# Designing an antibody Fv against an SCP2 domain-containing protein from an Actinomycetes bacterium

Target sequence: MPAYLSPAWFTEADALLRSSETMSAQSQGVQLVLEQRVGESDSATVWHVRFADGVVSMAAGPADSADVVFVSDTATAEGIRDGSLSAQAAFIAGDLRVEGSINALLEHAEMFAALTDVLGPLR

Starting heavy and light chains, each numbered sequentially: VH: EVQLLESGGGLVQPGGSLRLSCAASGFTFNILAMAWVRQAPGKGLEWVSRIFIVNGETHYADSVKGRFTISRDNSKNTLYLQMNSLRAEDTAVYYCAGEGVKLQVLGGSLSSLGFAHWGQGTLVTVSS VL: DIQMTQSPSSLSASVGDRVTITCRASQSVSSFLAWYQQKPGKAPKLLIYKASTLQTGVPSRFSGSGSGTEFSLTISGLQPDDFATYYCQQYRGDAYTFGQGTKVEIK

Predicted structure:
């Protein structure tokens, strides 16, 4: 398995998303960009996921324009990924921040939940 | 247990102003948004305004836009509704309500659990 | 804003009856629909959220169904405690709206 957030990890994540029947079904009629930032702002690892009417992809780097941005430090992101830290607790404590449209998250909750499941092989 | 307690209601003349407060206690950390919902005497429920806890984003019913301002004091777990340019139609019991949330795992899923928490209400009467 | 229309405005029923209240949205609200019960002089109480998910502590005789623009609340085996006014509420997007209410009265 490639190291989390390595170039190889992004390549495999993008391939999983593009080939996922679940992502294709969940993203029908959706145009949305989710950006993630992990780490200190100067040295943050940034990537984004694009949902485009049945096609879902991932790329390293910031998006031109994001509808939603998640922001956390490295320890918080790794803890949430490996299950040692509750995402709800991190959210409440302010360690996981959400910028942009909260309604976009609420609107597409099942789609965002499916994203985690589809990327499960990379854990 | 989440508890919500409104205060600040009363009698005010048309064109006047009033500020409502809602003190929150208990498990407020699982709240997506705080809101004001009003009920005119003998009438149904009307949503007034909402503020998202995570980022402070606000929304208003068309009937109150430009006249009412929702705000929150993060340090005191207190929700406010500033009501200006009051009209007779604003006469109602005003409820403070909390919208529950479930934040699910990596991928950033948020799910609203509806208005699970309500205060007792405070009466605002707008009359000459 | 999305208009929510409840039917009927009121109904009379006996203990043990099965009653159904409907709620129609002027445009799709997906499954972002909640039901509330309110008794005179009291704050509303959440019964159902996400169209069909029963709130903790609510009796199983309450059930919700529907998606999109048409929703229903069913009370199977009406009890004395259920005589109240019921409201649907959509919570999709920027502005929430309630239906006008349905009063359930003893026959």
């Amino acid at each position: 398995m490639p190291a989390y957030l390595s170039p190889a990890w992004f390549t495999e994540a993008d391939a999983l998303l593009r080939s996922s029947e679940t992502m294709s079904a969940q993203s029908q009629g959706v145009q949305l960009v989710l950006e993630q930032r992990v780490g200190e702002s100067d040295s943050a690892t940034v990537w984004h996921v694009r949902f485009a009417d049945g096609v879902v992809s991932m790329a390293a780097g910031p998006a031109d324009s994001a509808d939603v941005v998640f922001v956390s430090d490295t320890a918080t992101a790794e803890g949430i990924r490996d299950g040692s830290l509750s995402a709800q607790a991190a959210f409440i404590a302010g360690d996981l921040r959400v910028e942009g449209s909260i309604n976009a998250l609420l609107e597409h909750a099942e789609m965002f939940a499916a994203l985690t499941d589809v990327l499960g092989p990379l854990r | 247990e989440v508890q919500l307690l409104e205060s600040g209601g009363g009698l005010v003349q048309p064109g006047g102003s009033l500020r409502l407060s809602c003190a929150a206690s208990g498990f407020t950390f699982n709240i997506l948004a705080m809101a004001w919902v009003r009920q005119a005497p003998g009438k149904g429920l009307e949503w007034v305004s909402r503020i998202f806890i995570v980022n402070g984003e606000t929304h208003y019913a068309d009937s109150v836009k430009g006249r009412f301002t929702i705000s929150r004091d993060n340090s005191k777990n207190t929700l406010y509704l500033q009501m200006n340019s009051l009209r007779a139609e604003d006469t109602a019991v005003y409820y403070c309500a909390g919208e529950g949330v479930k934040l699910q795992v990596l991928g950033g899923s948020l799910s609203s659990l509806g208005f699970a928490h309500w205060g007792q209400g405070t009466l605002v009467t707008v009359s000459s | 804003d999305i208009q929510m229309t409840q039917s009927p405005s009121s109904l009379s029923a006996s203990v043990g009856d099965r009653v159904t209240i409907t709620c129609r949205a002027s445009q799709s609200v997906s499954s972002f629909l909640a039901w509330y019960q309110q008794k005179p002089g009291k704050a509303p109480k959440l019964l159902i959220y996400k169209a069909s998910t029963l709130q903790t502590g609510v009796p199983s005789r309450f059930s919700g169904s529907g998606s999109g623009t048409e929703f229903s609340l069913t009370i199977s085996g009406l009890q004395p405690d259920d005589f109240a006014t019921y409201y649907c509420q959509q919570y999709r997007g920027d502005a929430y709206t309630f239906g006008q209410g349905t009063k359930v009265e003893i026959k």

All structures and binding outcomes here are predictions from modeled complexes, not measurements.

## Trial 1

Is the heavy Ser109 to Phe variant expected to bind worse than the start?

Prediction: Yes, worse. Ser109, in CDR-H3, rests against target Phe112 and Ala113. With Phe, the model finds no reliable binding arrangement, perhaps because a rigid ring is too bulky there. The start remains the working design.

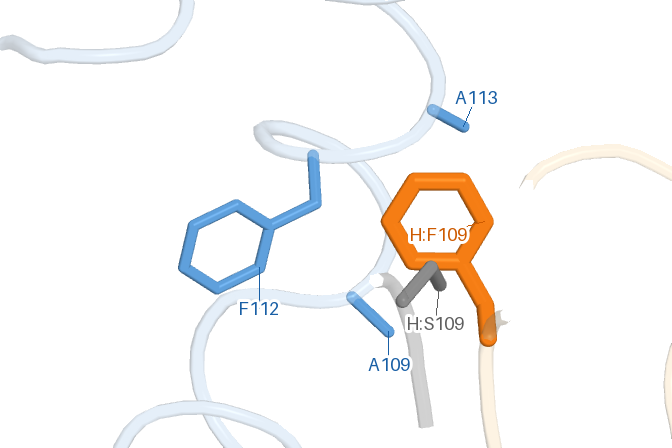
Heavy Ser109 to Phe near target Ala109, Phe112 and Ala113, with the old side chain gray, the new one orange and target residues blue. Here and below, any dashes link polar atoms that lie close in one sampled model; the text counts only contacts that most of the models share.

## Trial 2

With heavy Phe29 to Ser, heavy Gln104 to Asp and light Ser30 to Arg, is predicted binding tighter, looser or the same?

Prediction: Tighter. Light Ser30, in CDR-L1, had no lasting contact, whereas Arg forms a salt bridge with target Glu107 and hydrogen-bonds to its backbone. Heavy Ser29 gives up most of Phe's contact with target Ile92, and heavy Asp104 loses Gln's faint touch on target Ala113. The charge pairing is a plausible cause, though no substitution is isolated. All three enter the working design.

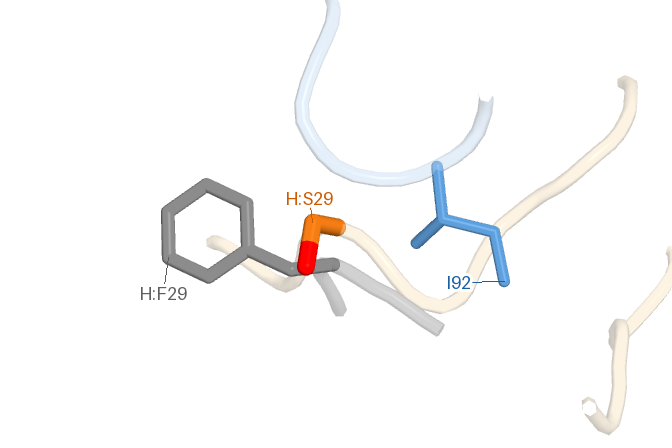
Heavy Phe29 to Ser beside target Ile92.

## Trial 3

Which is predicted to bind more tightly, the light Phe32 to Leu variant or the working design?

Prediction: The working design, by far. Phe32, in CDR-L1, lies against target Glu107, and the Leu variant cannot be placed with confidence. The flat ring may provide support that a branched chain cannot. Phe stays.

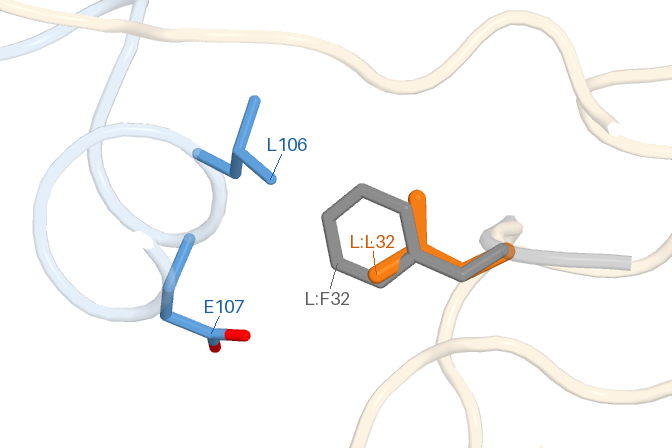
Light Phe32 to Leu, overlaid on the earlier design's pose, with target Leu106 and Glu107.

## Trial 4

Does heavy Val101 to Phe weaken or strengthen predicted binding?

Prediction: It strengthens it. Val101, in CDR-H3, only grazes target Ile92, while Phe reaches target Gln88, Phe91 and Ile92. Covering this largely hydrophobic helical surface probably outweighs the loss of heavy Asn55's contacts with target Gly100 and Ile102. Phe101 is kept.

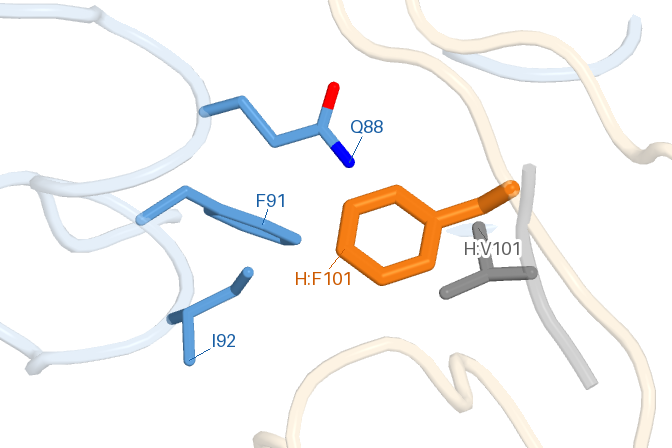
Heavy Val101 to Phe with target Gln88, Phe91 and Ile92.

## Trial 5

Is a variant with heavy Ser109 to Ala, heavy Leu110 to Asn and light Arg92 to Tyr expected to bind worse?

Prediction: Yes, much worse. Heavy Ser109 touches target Ala109, Phe112 and Ala113, heavy Leu110 covers target Leu105 and Leu106, and light Arg92 pairs with target Glu107. The variant has no dependable pose. Losing either the nonpolar cover or the salt bridge could be responsible. None is kept.

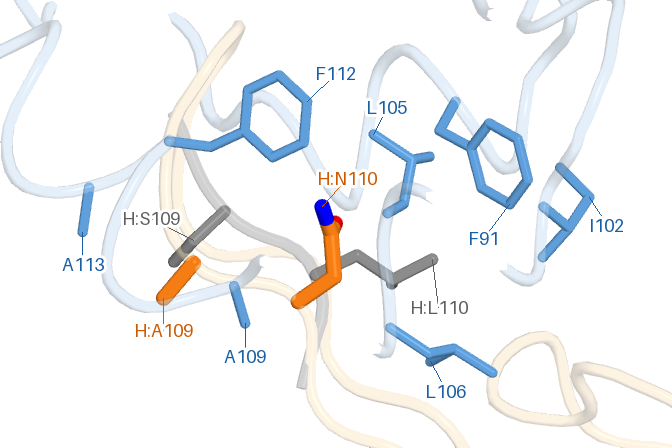
Heavy Ser109 to Ala and Leu110 to Asn near target Leu105, Leu106, Ala109, Phe112 and Ala113.

## Trial 6

What is the verdict on heavy Phe101 to Asn: tighter, looser or the same predicted binding?

Prediction: Far looser. Asn hydrogen-bonds to target Gln88 but abandons target Phe91 and Ile92. Even with heavy Asn55's contacts restored, a polar bond seems a poor exchange for the ring's hydrophobic contact. Phe101 stays.

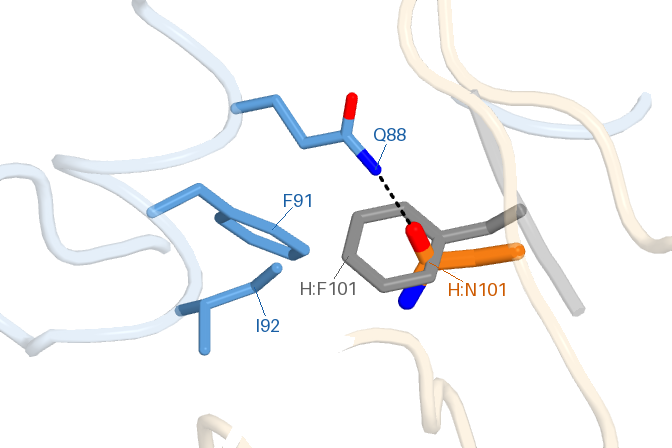
Heavy Phe101 to Asn with target Gln88, Phe91 and Ile92.

## Trial 7

Which should bind more tightly in the model, the working design or a variant with heavy Leu103 to Val and Ser109 to Thr?

Prediction: The working design, by a wide margin. In CDR-H3, Val103 still meets target Ala87, Gln88 and Phe91 but loses the backbone hydrogen bond to Gln88. Thr109 retains target Phe112 and Ala113 but not Ala109. Both new residues branch close to the backbone and may distort the loop, though their effects cannot be separated. Both are dropped.

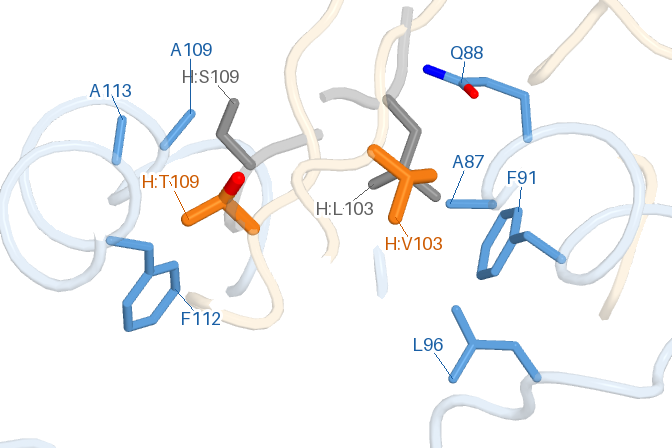
Heavy Leu103 to Val and Ser109 to Thr near target Ala87, Gln88, Phe91, Phe112 and Ala113.

## Trial 8

Do heavy Phe101 to Leu, heavy Leu103 to Asp and light Phe32 to Tyr together weaken or strengthen predicted binding?

Prediction: They weaken it greatly. The original heavy residues share target Gln88 and Phe91, and light Phe32 contacts target Glu107. No trustworthy complex emerges for the variant. Putting Asp's charge against a hydrophobic surface is one suspect, but the others may contribute. The working design is unchanged.

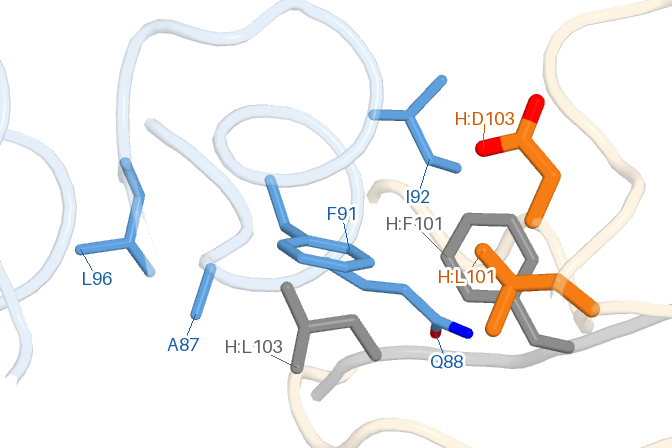
Heavy Phe101 to Leu and Leu103 to Asp near target Ala87, Gln88, Phe91 and Ile92.

## Trial 9

Is the heavy Asn55 to Asp variant expected to bind worse?

Prediction: No, better. Asn55, in CDR-H2, brushes target Gly100 and Ile102, and Asp brushes only Ile102, so local contacts do not explain the gain. Elsewhere, heavy Ser29, Ile53 and Leu103 newly reach target Ala89, Ile92 and Phe70, respectively, suggesting that the binder settles differently. Asp55 is carried forward.

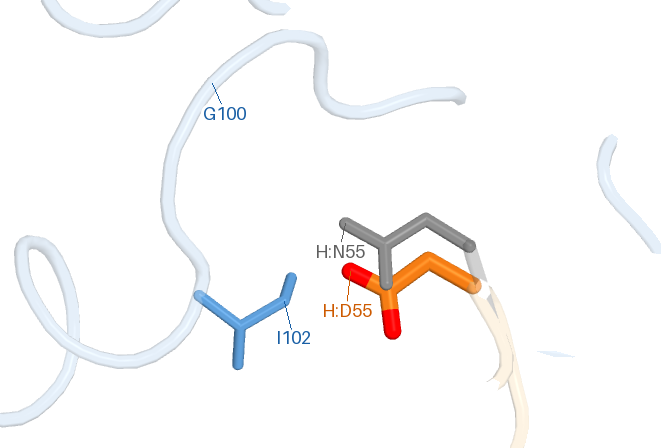
Heavy Asn55 to Asp near target Gly100 and Ile102.

## Trial 10

Does heavy Leu103 to Asn give tighter, looser or unchanged predicted binding?

Prediction: Much looser. Leu contacts target Phe70, Ala87 and Phe91. Asn keeps Ala87 and engages target Gln88, including through a backbone hydrogen bond, but loses both aromatic partners. An amide likely suits this oily pocket poorly. Leu103 stays.

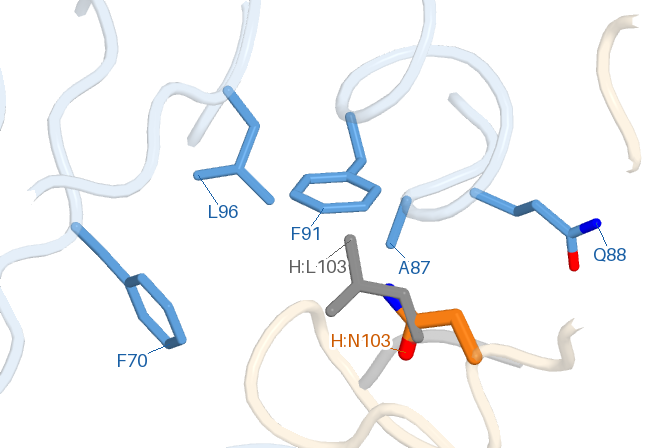
Heavy Leu103 to Asn with target Phe70, Ala87, Gln88 and Phe91.

## Trial 11

Between the working design and a variant with heavy Val105 to Gly and Ser112 to Thr, which has the tighter predicted binding?

Prediction: The working design. Val105, in CDR-H3, rests on target Ile80 and hydrogen-bonds through its backbone to target Gln36. Gly loses that bond and most of the packing, and may loosen the loop. Thr112 makes fuller contact with target Leu106 than Ser did, but the pair is a net loss and is discarded.

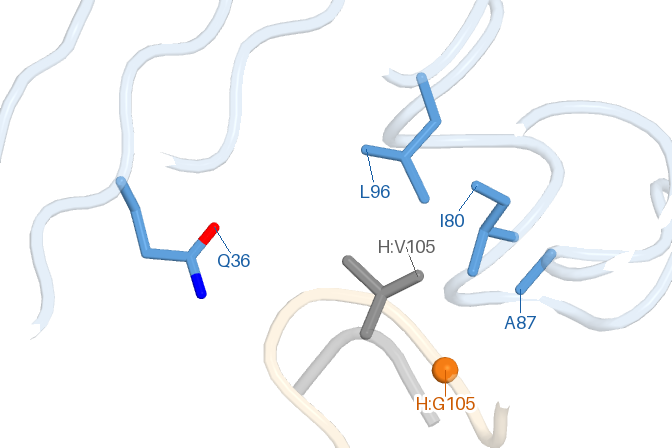
Heavy Val105 to Gly near target Gln36, Ile80 and Ala87.

## Trial 12

Does combining heavy Lys102 to Glu with Ser109 to Met weaken or strengthen predicted binding?

Prediction: It strengthens it. Met109 lies along target Ala109, Phe112 and Ala113, replacing Ser's hydrogen bond to the Ala109 backbone with nonpolar contact. Its flexibility may let it fit where Phe seemingly could not. Lys102 hardly touched target Gln88 and Glu has no persistent contact, though the charge reversal could still matter. Both join the working design.

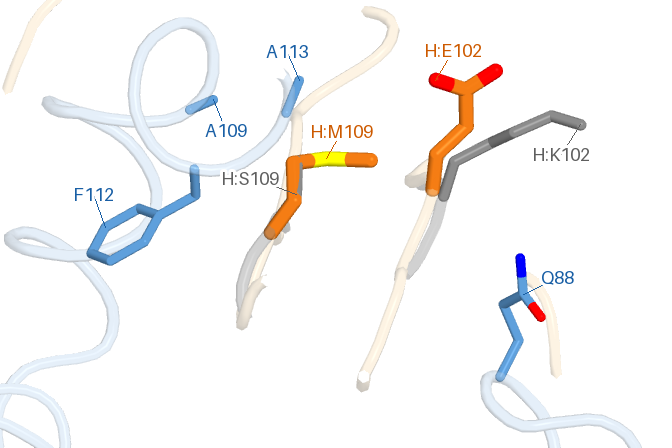
Heavy Ser109 to Met and Lys102 to Glu with target Gln88, Ala109, Phe112 and Ala113.

## Trial 13

Is a variant with heavy Val54 to Ile and Asp104 to Asn expected to bind worse?

Prediction: Yes, far worse. In CDR-H2, Ile54 keeps target Phe91 but trades target Ile92 for Ile102. Asp104 by now hydrogen-bonds to target Thr116, whereas Asn loses that bond and only skims target Ala87. Either conservative change could account for the decline, and neither is kept.

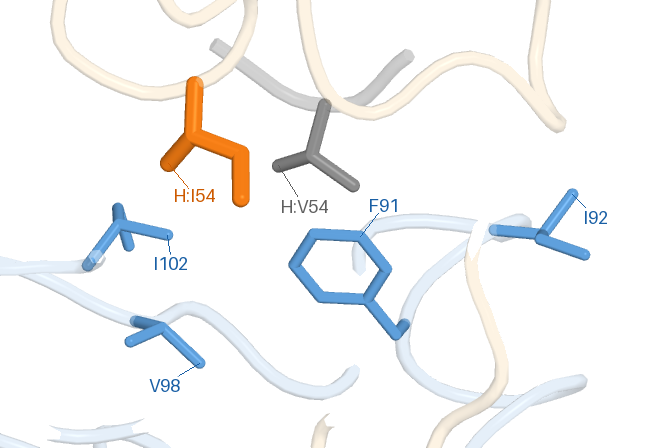
Heavy Val54 to Ile with target Phe91, Ile92, Val98 and Ile102.

## Trial 14

What is the verdict on heavy Leu103 to Trp: tighter, looser or the same predicted binding?

Prediction: Far looser. Trp retains Leu's partners and adds target Leu96 and Val98. However, heavy Ser29 and Ile53 lose their contacts with target Ala89 and Ile92, and heavy Val105 loses its bond to target Gln36. The large ring may fill the pocket at its neighbors' expense. Leu103 remains.

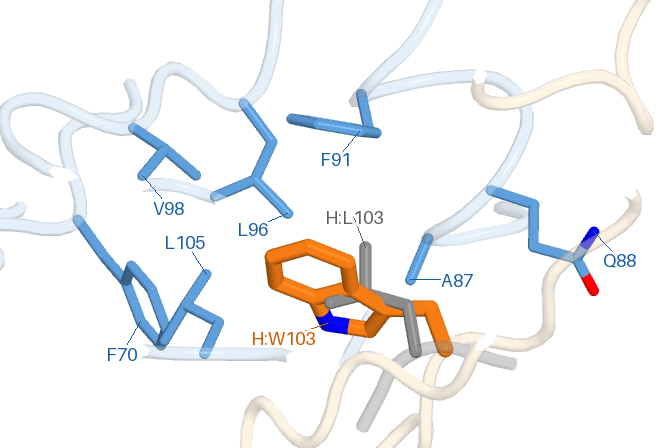
Heavy Leu103 to Trp among target Phe70, Ala87, Phe91, Leu96 and Val98.

## Trial 15

Which is predicted to bind more tightly, the working design or a variant with heavy Ser29 to Phe and His59 to Asp?

Prediction: Neither; they look equivalent. Phe29, in CDR-H1, keeps target Ala89 and adds Ile92, which heavy Ile53 loses. Asp59 gives up His's hydrogen bond to target Asn103, but heavy Arg50 forms one instead. These exchanges may cancel out. The working design stands.

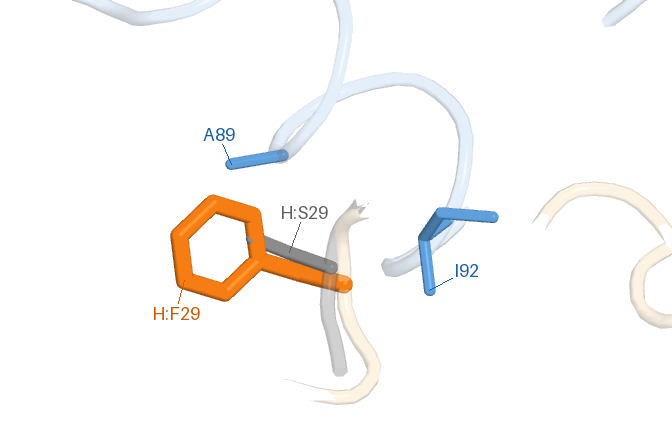
Heavy Ser29 to Phe beside target Ala89 and Ile92.

## The resulting design

The best design, from trial 12, is predicted to bind far better than the start, with a confidently modeled interface. It carries heavy Ser29, Asp55, Phe101, Glu102, Asp104 and Met109, plus light Arg30.

Final sequences: VH: EVQLLESGGGLVQPGGSLRLSCAASGFTSNILAMAWVRQAPGKGLEWVSRIFIVDGETHYADSVKGRFTISRDNSKNTLYLQMNSLRAEDTAVYYCAGEGFELDVLGGMLSSLGFAHWGQGTLVTVSS VL: DIQMTQSPSSLSASVGDRVTITCRASQSVRSFLAWYQQKPGKAPKLLIYKASTLQTGVPSRFSGSGSGTEFSLTISGLQPDDFATYYCQQYRGDAYTFGQGTKVEIK

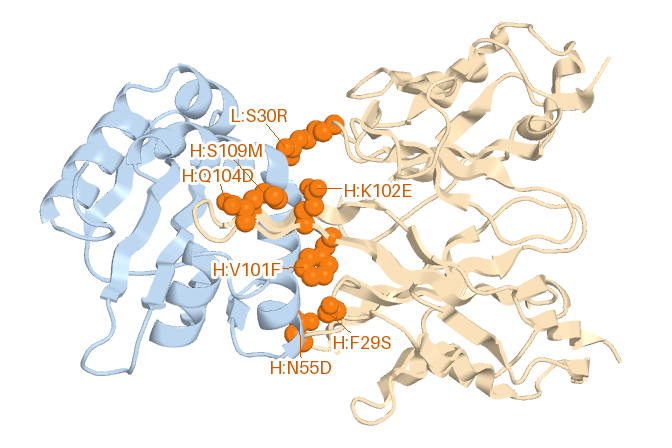
The whole final complex, with the target pale blue, the binder pale orange and side chains that differ from the start as orange spheres.

## What this target wants

The predictions favor well-fitted hydrophobic side chains on CDR-H3. The clearest preferences are an aromatic ring at heavy 101, over target Phe91 and Ile92, and a medium-sized Leu at heavy 103, between target Phe70 and Phe91. Combined substitutions give weaker support for flexible Met at heavy 109, nonpolar heavy Val54, Val105 and Leu110, and heavy Asp104 bonding to target Thr116.

On the light chain, they favor Phe32 against target Glu107 and, less certainly, positive Arg30 and Arg92 pairing with that same acid. Heavy Asp55 is also favored, despite little direct contact.

They argue against polar replacements at heavy 101 and 103, large rings at heavy 103 and 109, and Leu at light 32. Extra contacts at one position appear to help only when the surrounding interface can accommodate them.